# Reading a nanobody interface with SRP19, mutation by mutation

The target was the archaeal signal recognition particle 19 kDa protein (SRP19).

Target sequence: MAYDDDTAIVLWPEYFDSGLTRAQGRRLPTALCVKQPSLDMIAKGAILLDLEYRVIEDKSYPSDWPSKRGCVRVEKGKMKKSEILPKIGEILVKNQK

Starting nanobody (VHH), numbered sequentially along the chain: EVQLVESGGGVVQPGGSLRLSCAASGFDFDIYGMSWVRQAPGKGPEWVSSIRYNGSNKLYADSVKGRFTISRDNSKNTLYLQMNSLRPEDTALYYCARDSRSTGRRYRGGNFSHSSQGTLVTVSS

Every structure and every judgment about binding here was computed, and none was measured.

## The binder's CDR loops

The first candidate carried S102I, in the binder's CDR3 loop, and ranked lower than the starting design. The mutation exchanged a small hydroxyl side chain for a branched hydrocarbon. Neither sequence could be placed on the target with confidence, so no contacts were available to explain the difference.

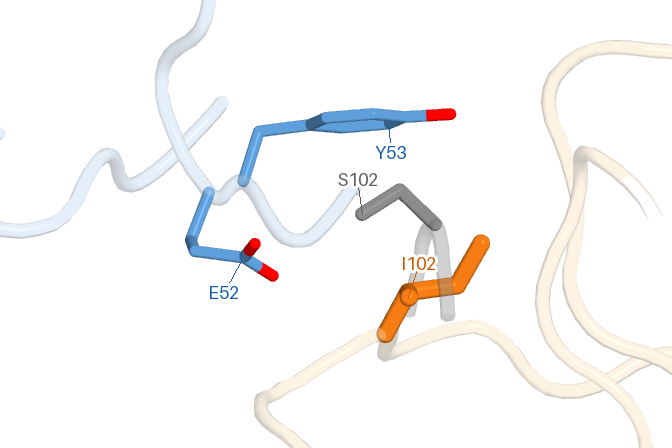
Binder mutation S102I is shown with target E52 and Y53, with the old side chain in gray, the new one in orange and target residues in blue. Here and below, any dashes link polar atoms that lie close in one sampled model; the discussion ignores those that don't recur across predictions.

Y53D, in the binder's CDR2, was predicted to be damaging. A broad aromatic ring gave way to a short acid, but the binding geometry was uncertain both before and after, leaving the cause open. The starting design remained the incumbent, the best design so far.

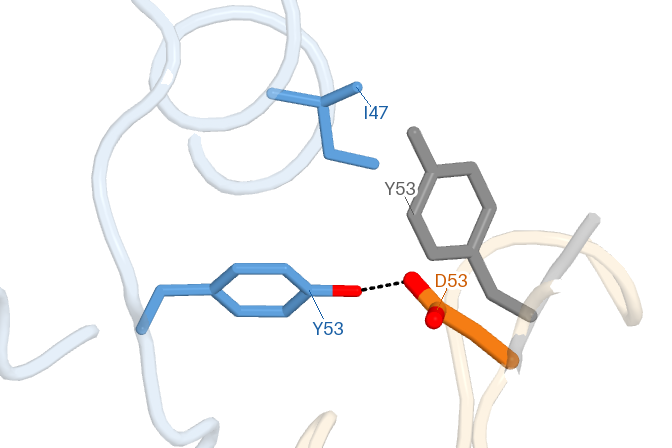
Binder mutation Y53D is shown with I47 and Y53 of the target.

With I31V, in CDR1, predicted binding was improved. Valine is just one carbon smaller than isoleucine, yet the nanobody now took up a well-defined position. Its V31 nestled against A43, K44 and I47 on a target helix, while its backbone formed a hydrogen bond to target Y53 on a strand. Alanine, isoleucine and the hydrocarbon stem of lysine offer a nonpolar surface, and valine probably fitted the available space more comfortably. This candidate became the incumbent.

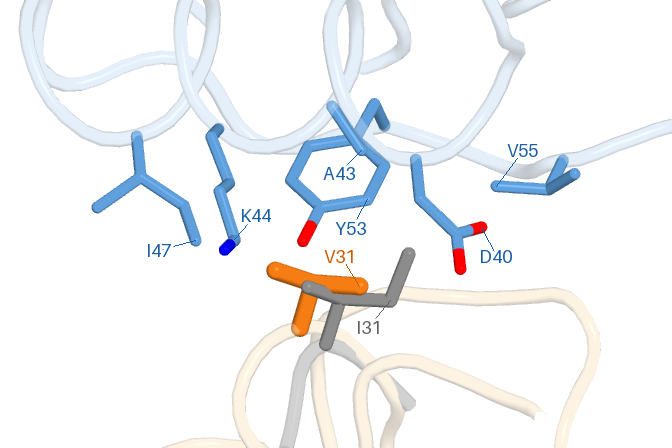
Binder mutation I31V is shown with target D40, A43, K44, I47, Y53 and V55.

## CDR3 along the target strand

S102T made the new incumbent a poorer predicted binder. Binder S102 had hydrogen-bonded to target E52 and rested against target Y53, engaging that tyrosine's backbone through both its side chain and its own backbone. With threonine, no reliable arrangement emerged. Threonine retains the hydroxyl, so its added methyl branch may have crowded the close approach between loop and strand.

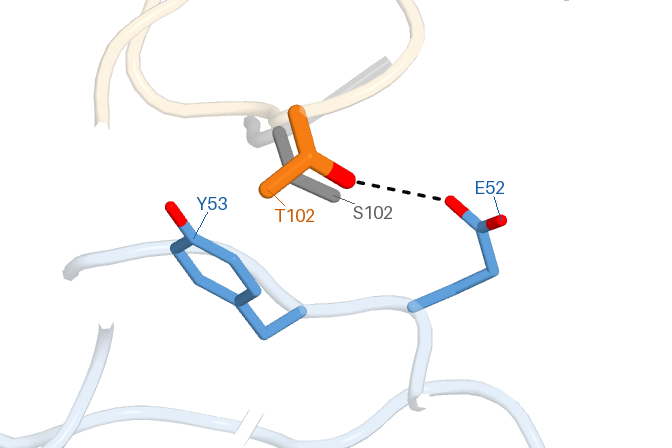
Binder mutation S102T is shown with target E52 and Y53.

Near the end of CDR3, S113R left predicted binding essentially unchanged. The serine had made no consistent contact with the target, whereas the arginine reached target E57 and formed a salt bridge. Exposed charge pairs often repay little more than the cost of shedding water and immobilizing a long side chain, which may have been the case here. The mutation was not carried forward.

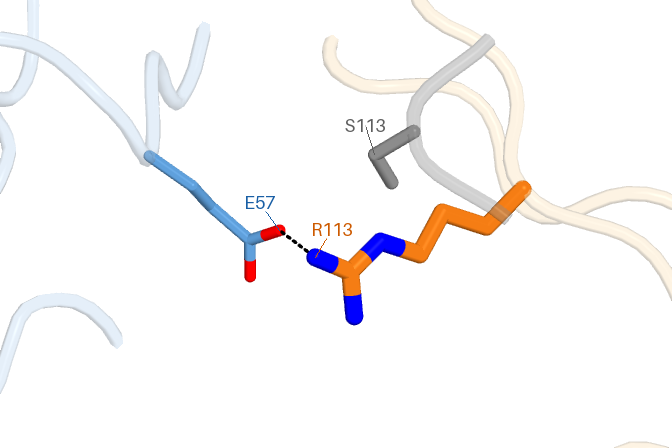
Binder mutation S113R is shown with target E57.

Predicted affinity decreased with R101P. Binder R101 had lain against target R54, an association that arginines can make despite sharing a positive charge, and the proline variant had no dependable placement. Proline both removes the long side chain and restricts the backbone, so lost packing, a distorted CDR3 or both could have been responsible.

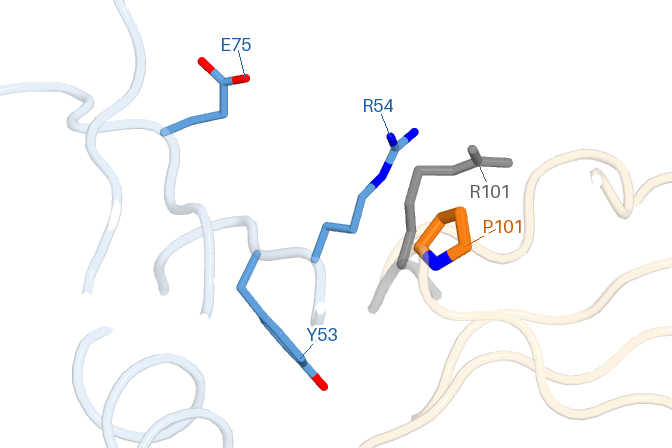
Binder mutation R101P is shown with target Y53, R54 and E75.

## CDR1 against the target helix

The candidate bearing V31T ranked far lower than the incumbent. The defined complex, with valine against target A43, K44 and I47, gave way to an uncertain one. Threonine has nearly the same shape as valine but carries a hydroxyl in place of a methyl group. The comparison therefore suggested that this site needed nonpolar character as well as a suitable size.

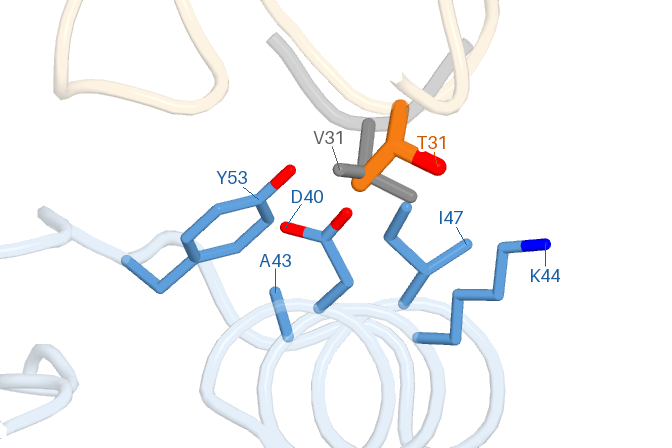
Binder mutation V31T is shown with target D40, A43, K44, I47 and Y53.

At the neighboring position, Y32R reduced predicted binding. Binder Y32 had spanned helix and strand, hydrogen-bonding to target D40 while leaning on both D40 and V55. Arginine might seem a natural partner for that aspartate, but the variant could not be positioned reliably. A flexible, charged chain was probably a poor substitute for a flat ring that supplied a packing surface and held a hydroxyl in place.

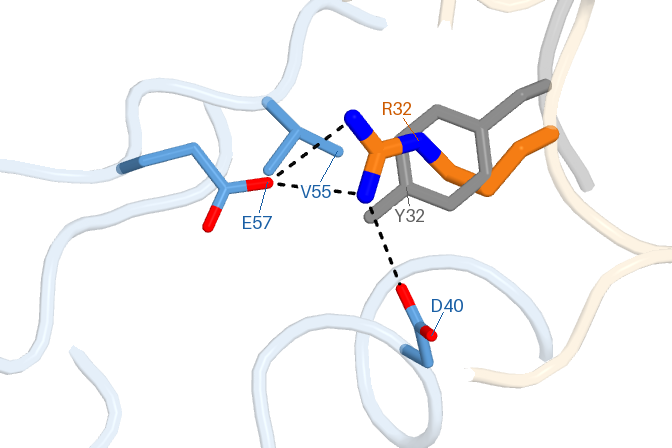
Binder mutation Y32R is shown with target D40, V55 and E57.

V31N was predicted to be severely damaging. It put a polar amide where valine had met target A43, K44 and I47, and no convincing complex resulted. As with threonine, the likely difficulty was taking a polar group out of water without offering it good hydrogen-bonding partners in return.

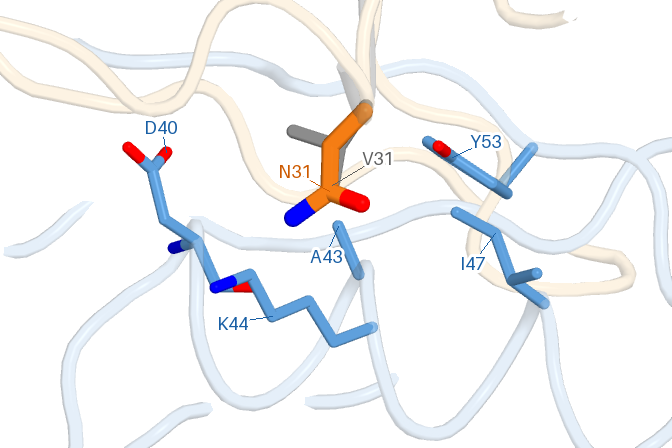
Binder mutation V31N is laid onto the earlier design's pose, with target D40, A43, K44, I47 and Y53.

D28W, also in CDR1, produced a far better predicted binder. Binder D28 had occupied a mixed electrostatic environment, forming a salt bridge with target K44 while sitting close to the negative charge of target D40. Tryptophan preserved the backbone hydrogen bond to D40 and the packing against D40 and K44, and extended that packing to target M41. Binder D30 now supplied a salt bridge to K44, although binder S100 stopped resting against target R54.

The gain plausibly combined relief of charge repulsion with broader coverage of the helix, while a neighbor took over the useful job of the old aspartate. The incumbent now carried D28W and I31V.

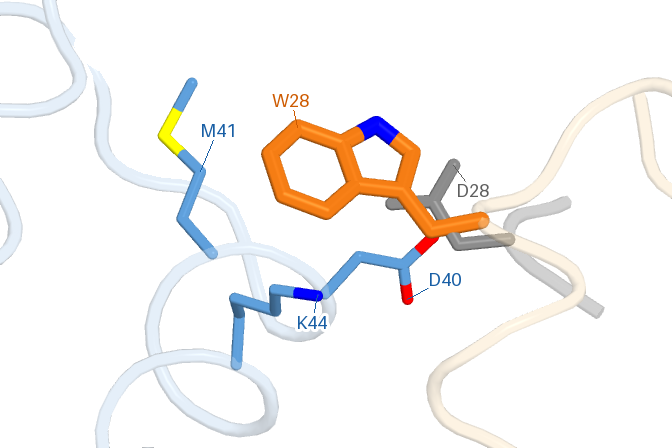
Binder mutation D28W is shown with target D40, M41 and K44.

## Across the helix and the strand

Combining W28D, V31I and S102Y sharply decreased predicted affinity. This candidate restored the starting CDR1 and placed a bulky ring where binder S102 had bonded to target E52 and Y53. Its position on the target was unresolved, so neither the helix contacts nor the strand contacts could be traced. Because the mutations arrived together, the loss could not be assigned to any one of them.

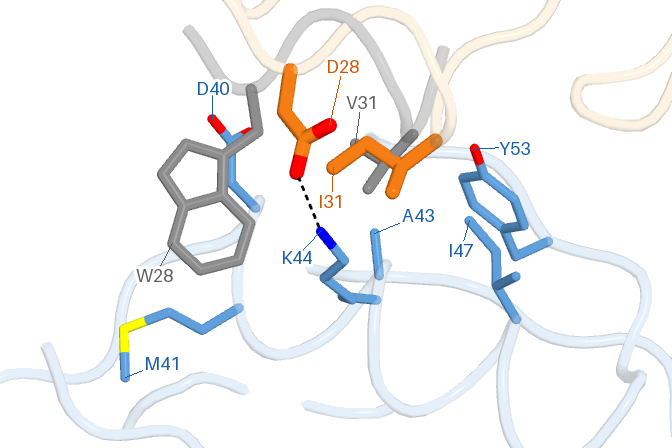
Binder mutations V31I and W28D are shown with target D40, M41, A43, K44, I47 and Y53.

On its own, V31I ranked far below the incumbent. This time the complex remained defined, which made the comparison informative. Isoleucine kept the backbone hydrogen bond to target Y53 and the contact with target I47, but lay against D40 instead of A43 and K44. The salt bridge from binder D30 to target K44 also disappeared. One extra carbon apparently changed how CDR1 sat on the helix, even with W28 present.

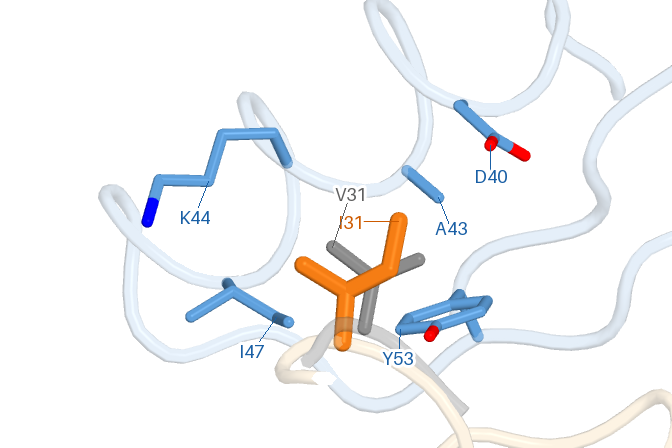
Binder mutation V31I is shown with target D40, A43, K44, I47 and Y53.

S100A, in CDR3, was predicted to be tolerated, ranking about level with the incumbent. Serine and alanine made the same main-chain hydrogen bond with the backbone of target V55. That interaction does not involve the side chain, which probably explained why the hydroxyl was dispensable. The incumbent kept its serine.

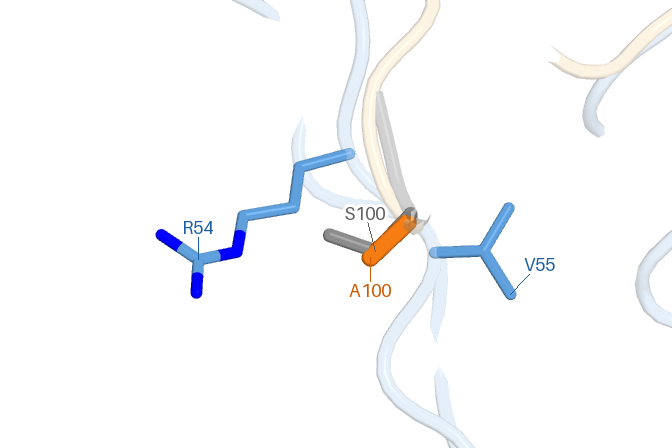
Binder mutation S100A is shown with target R54 and V55.

Predicted binding was greatly reduced when W28L, R98H and S100V were introduced together. In the incumbent, W28 had covered target D40, M41 and K44, R98 had formed a salt bridge with target E57, and S100 had paired with the backbone of target V55. The variant yielded no trustworthy geometry. Leucine offers less surface than tryptophan, histidine is shorter than arginine and usually neutral, and valine adds a branch beside the backbone. Any of these could have contributed.

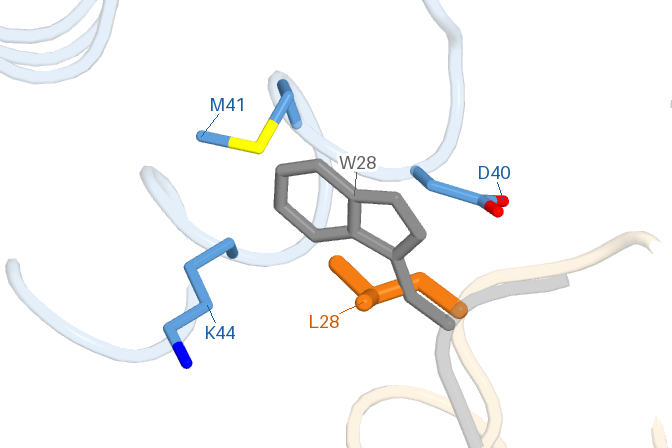
Binder mutation W28L is shown with target D40, M41 and K44.

## Around target D40

The F27E candidate was a much poorer predicted binder. Binder F27 had only grazed target D40, and glutamate made no persistent target contact, so direct interactions explained little. However, the neighboring W28 lost its backbone hydrogen bond to D40. The phenylalanine may have supported the shape of CDR1 from within the nanobody, and another negative charge near D40 may also have been unfavorable.

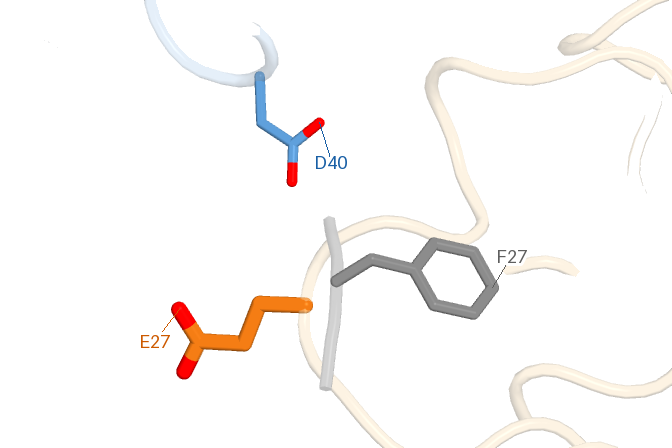
Binder mutation F27E is shown with target D40.

Y32D brought a large decrease in predicted affinity. It removed the ring that had touched target D40 and V55, along with the hydroxyl that had bonded to D40, and left the binding orientation uncertain. Repulsion between the aspartates was one possibility. Since arginine had also ranked lower here, loss of tyrosine's shape and hydrogen bonding was the more general explanation.

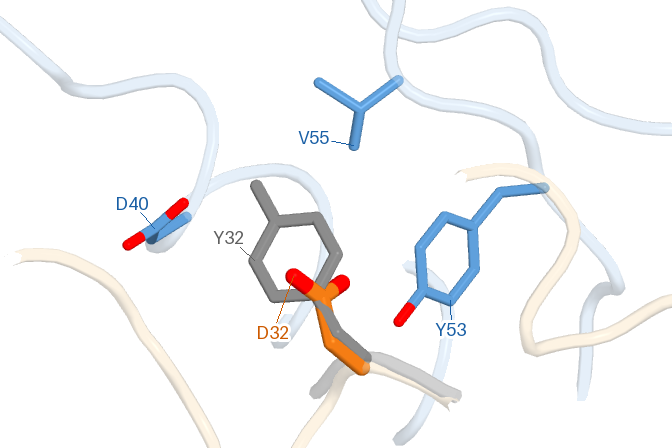
Binder mutation Y32D is laid onto the earlier design's pose, with target D40, Y53 and V55.

For V31H, the predicted effect was strongly damaging. No credible placement was found once histidine replaced the valine lying against target A43, K44 and I47. Its ring is both larger and more polar, so it probably combined the size problem inferred for isoleucine with the polarity problem inferred for threonine and asparagine.

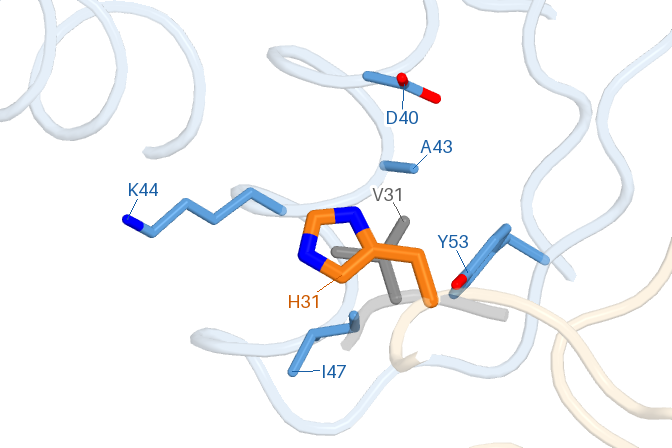
Binder mutation V31H is shown with target D40, A43, K44, I47 and Y53.

## The CDR1 and CDR3 contact surfaces

A candidate with W28D, V31I and S102G ranked far lower than the incumbent. Binder D28 retained the backbone hydrogen bond and packing with target D40, but lacked tryptophan's contacts with M41 and K44. Binder I31 touched target D40, K44 and I47 and still bonded to target Y53, but missed A43, and binder D30 lost its salt bridge to K44. In CDR3, G102 merely brushed target Y53, without the hydrogen bonds serine had made. V31I alone had already caused a large predicted loss, so this result said little about glycine itself.

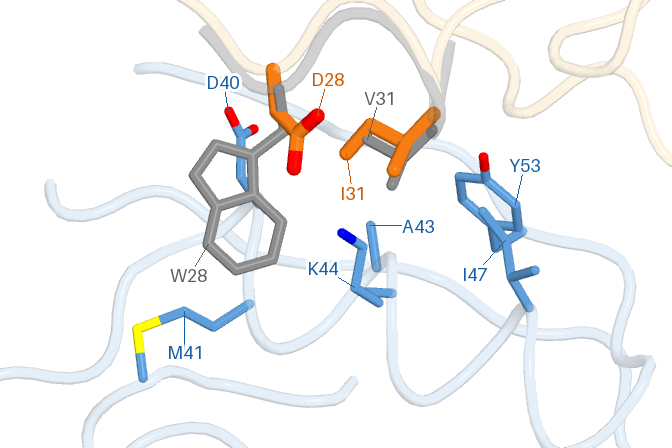
Binder mutations V31I and W28D are shown alongside target D40, M41, A43, K44, I47 and Y53.

A candidate with S100D, S102G and G104A ranked higher than the incumbent. Binder D100 preserved the backbone pairing with target V55 and added packing and a salt bridge with target R54. Binder G102 kept a backbone hydrogen bond to target Y53 while giving up serine's other contacts, including the bond to target E52. Binder position 104 had no lasting target contact as either glycine or alanine. Elsewhere, binder H114 came to rest against target E57, and binder R52 lost a salt bridge with target E52.

Pairing an acid with R54 was a plausible source of the gain, and glycine may have let the loop adjust, but no candidate isolated any of these mutations. All three were carried forward.

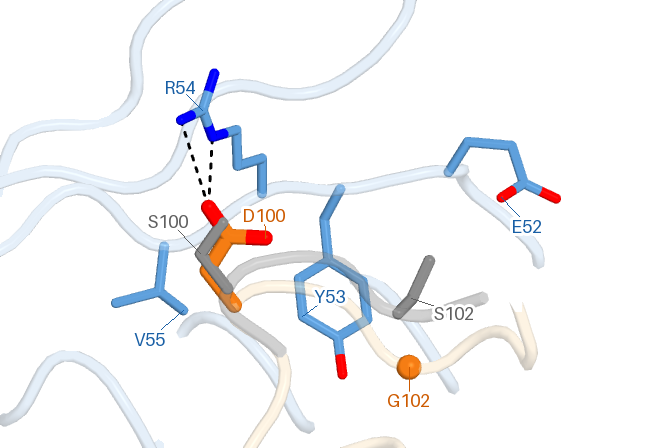
Binder mutations S100D and S102G are shown with target E52, Y53, R54 and V55.

## The whole interface

That candidate was the best design overall. It carried D28W, I31V, S100D, S102G and G104A, ranked far higher than the starting nanobody, and had a confidently predicted interface.

Final sequence: EVQLVESGGGVVQPGGSLRLSCAASGFWFDVYGMSWVRQAPGKGPEWVSSIRYNGSNKLYADSVKGRFTISRDNSKNTLYLQMNSLRPEDTALYYCARDDRGTARRYRGGNFSHSSQGTLVTVSS

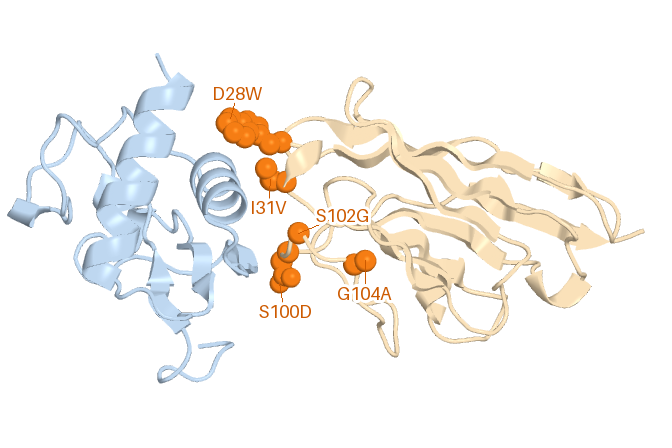
The final complex is shown with the target in pale blue, the binder in pale orange and the side chains that differ from the start as orange spheres.

On the target helix, the predictions favored closely fitted nonpolar packing supported by polar contacts. Binder position 31 was best served by valine against target A43, K44 and I47, and every larger or more polar residue tried there ranked far lower when substituted for it. Position 28 favored tryptophan over aspartate, covering target D40, M41 and K44 while binder D30 paired with K44. Tyrosine at position 32 linked target D40 and V55, the binder's Y53 lay against target I47, and binder F27 appeared to support the loop despite little direct contact.

Along the target strand, the predictions favored backbone hydrogen bonds from binder positions 100 and 102 to target V55 and Y53, with complementary charges alongside. The best design paired binder D100 with target R54 and binder R98 with target E57, which binder H114 also engaged. Position 102 held a small residue, serine or glycine, in every incumbent, with glycine supported only in combination. An additional arginine reaching E57 from position 113 brought no clear predicted benefit.

The binder changes that the predictions disfavored were extra bulk or polarity at 31, branched side chains at 102, proline at 101, and the charged replacements tried for the aromatic residues at 27, 32 and 53.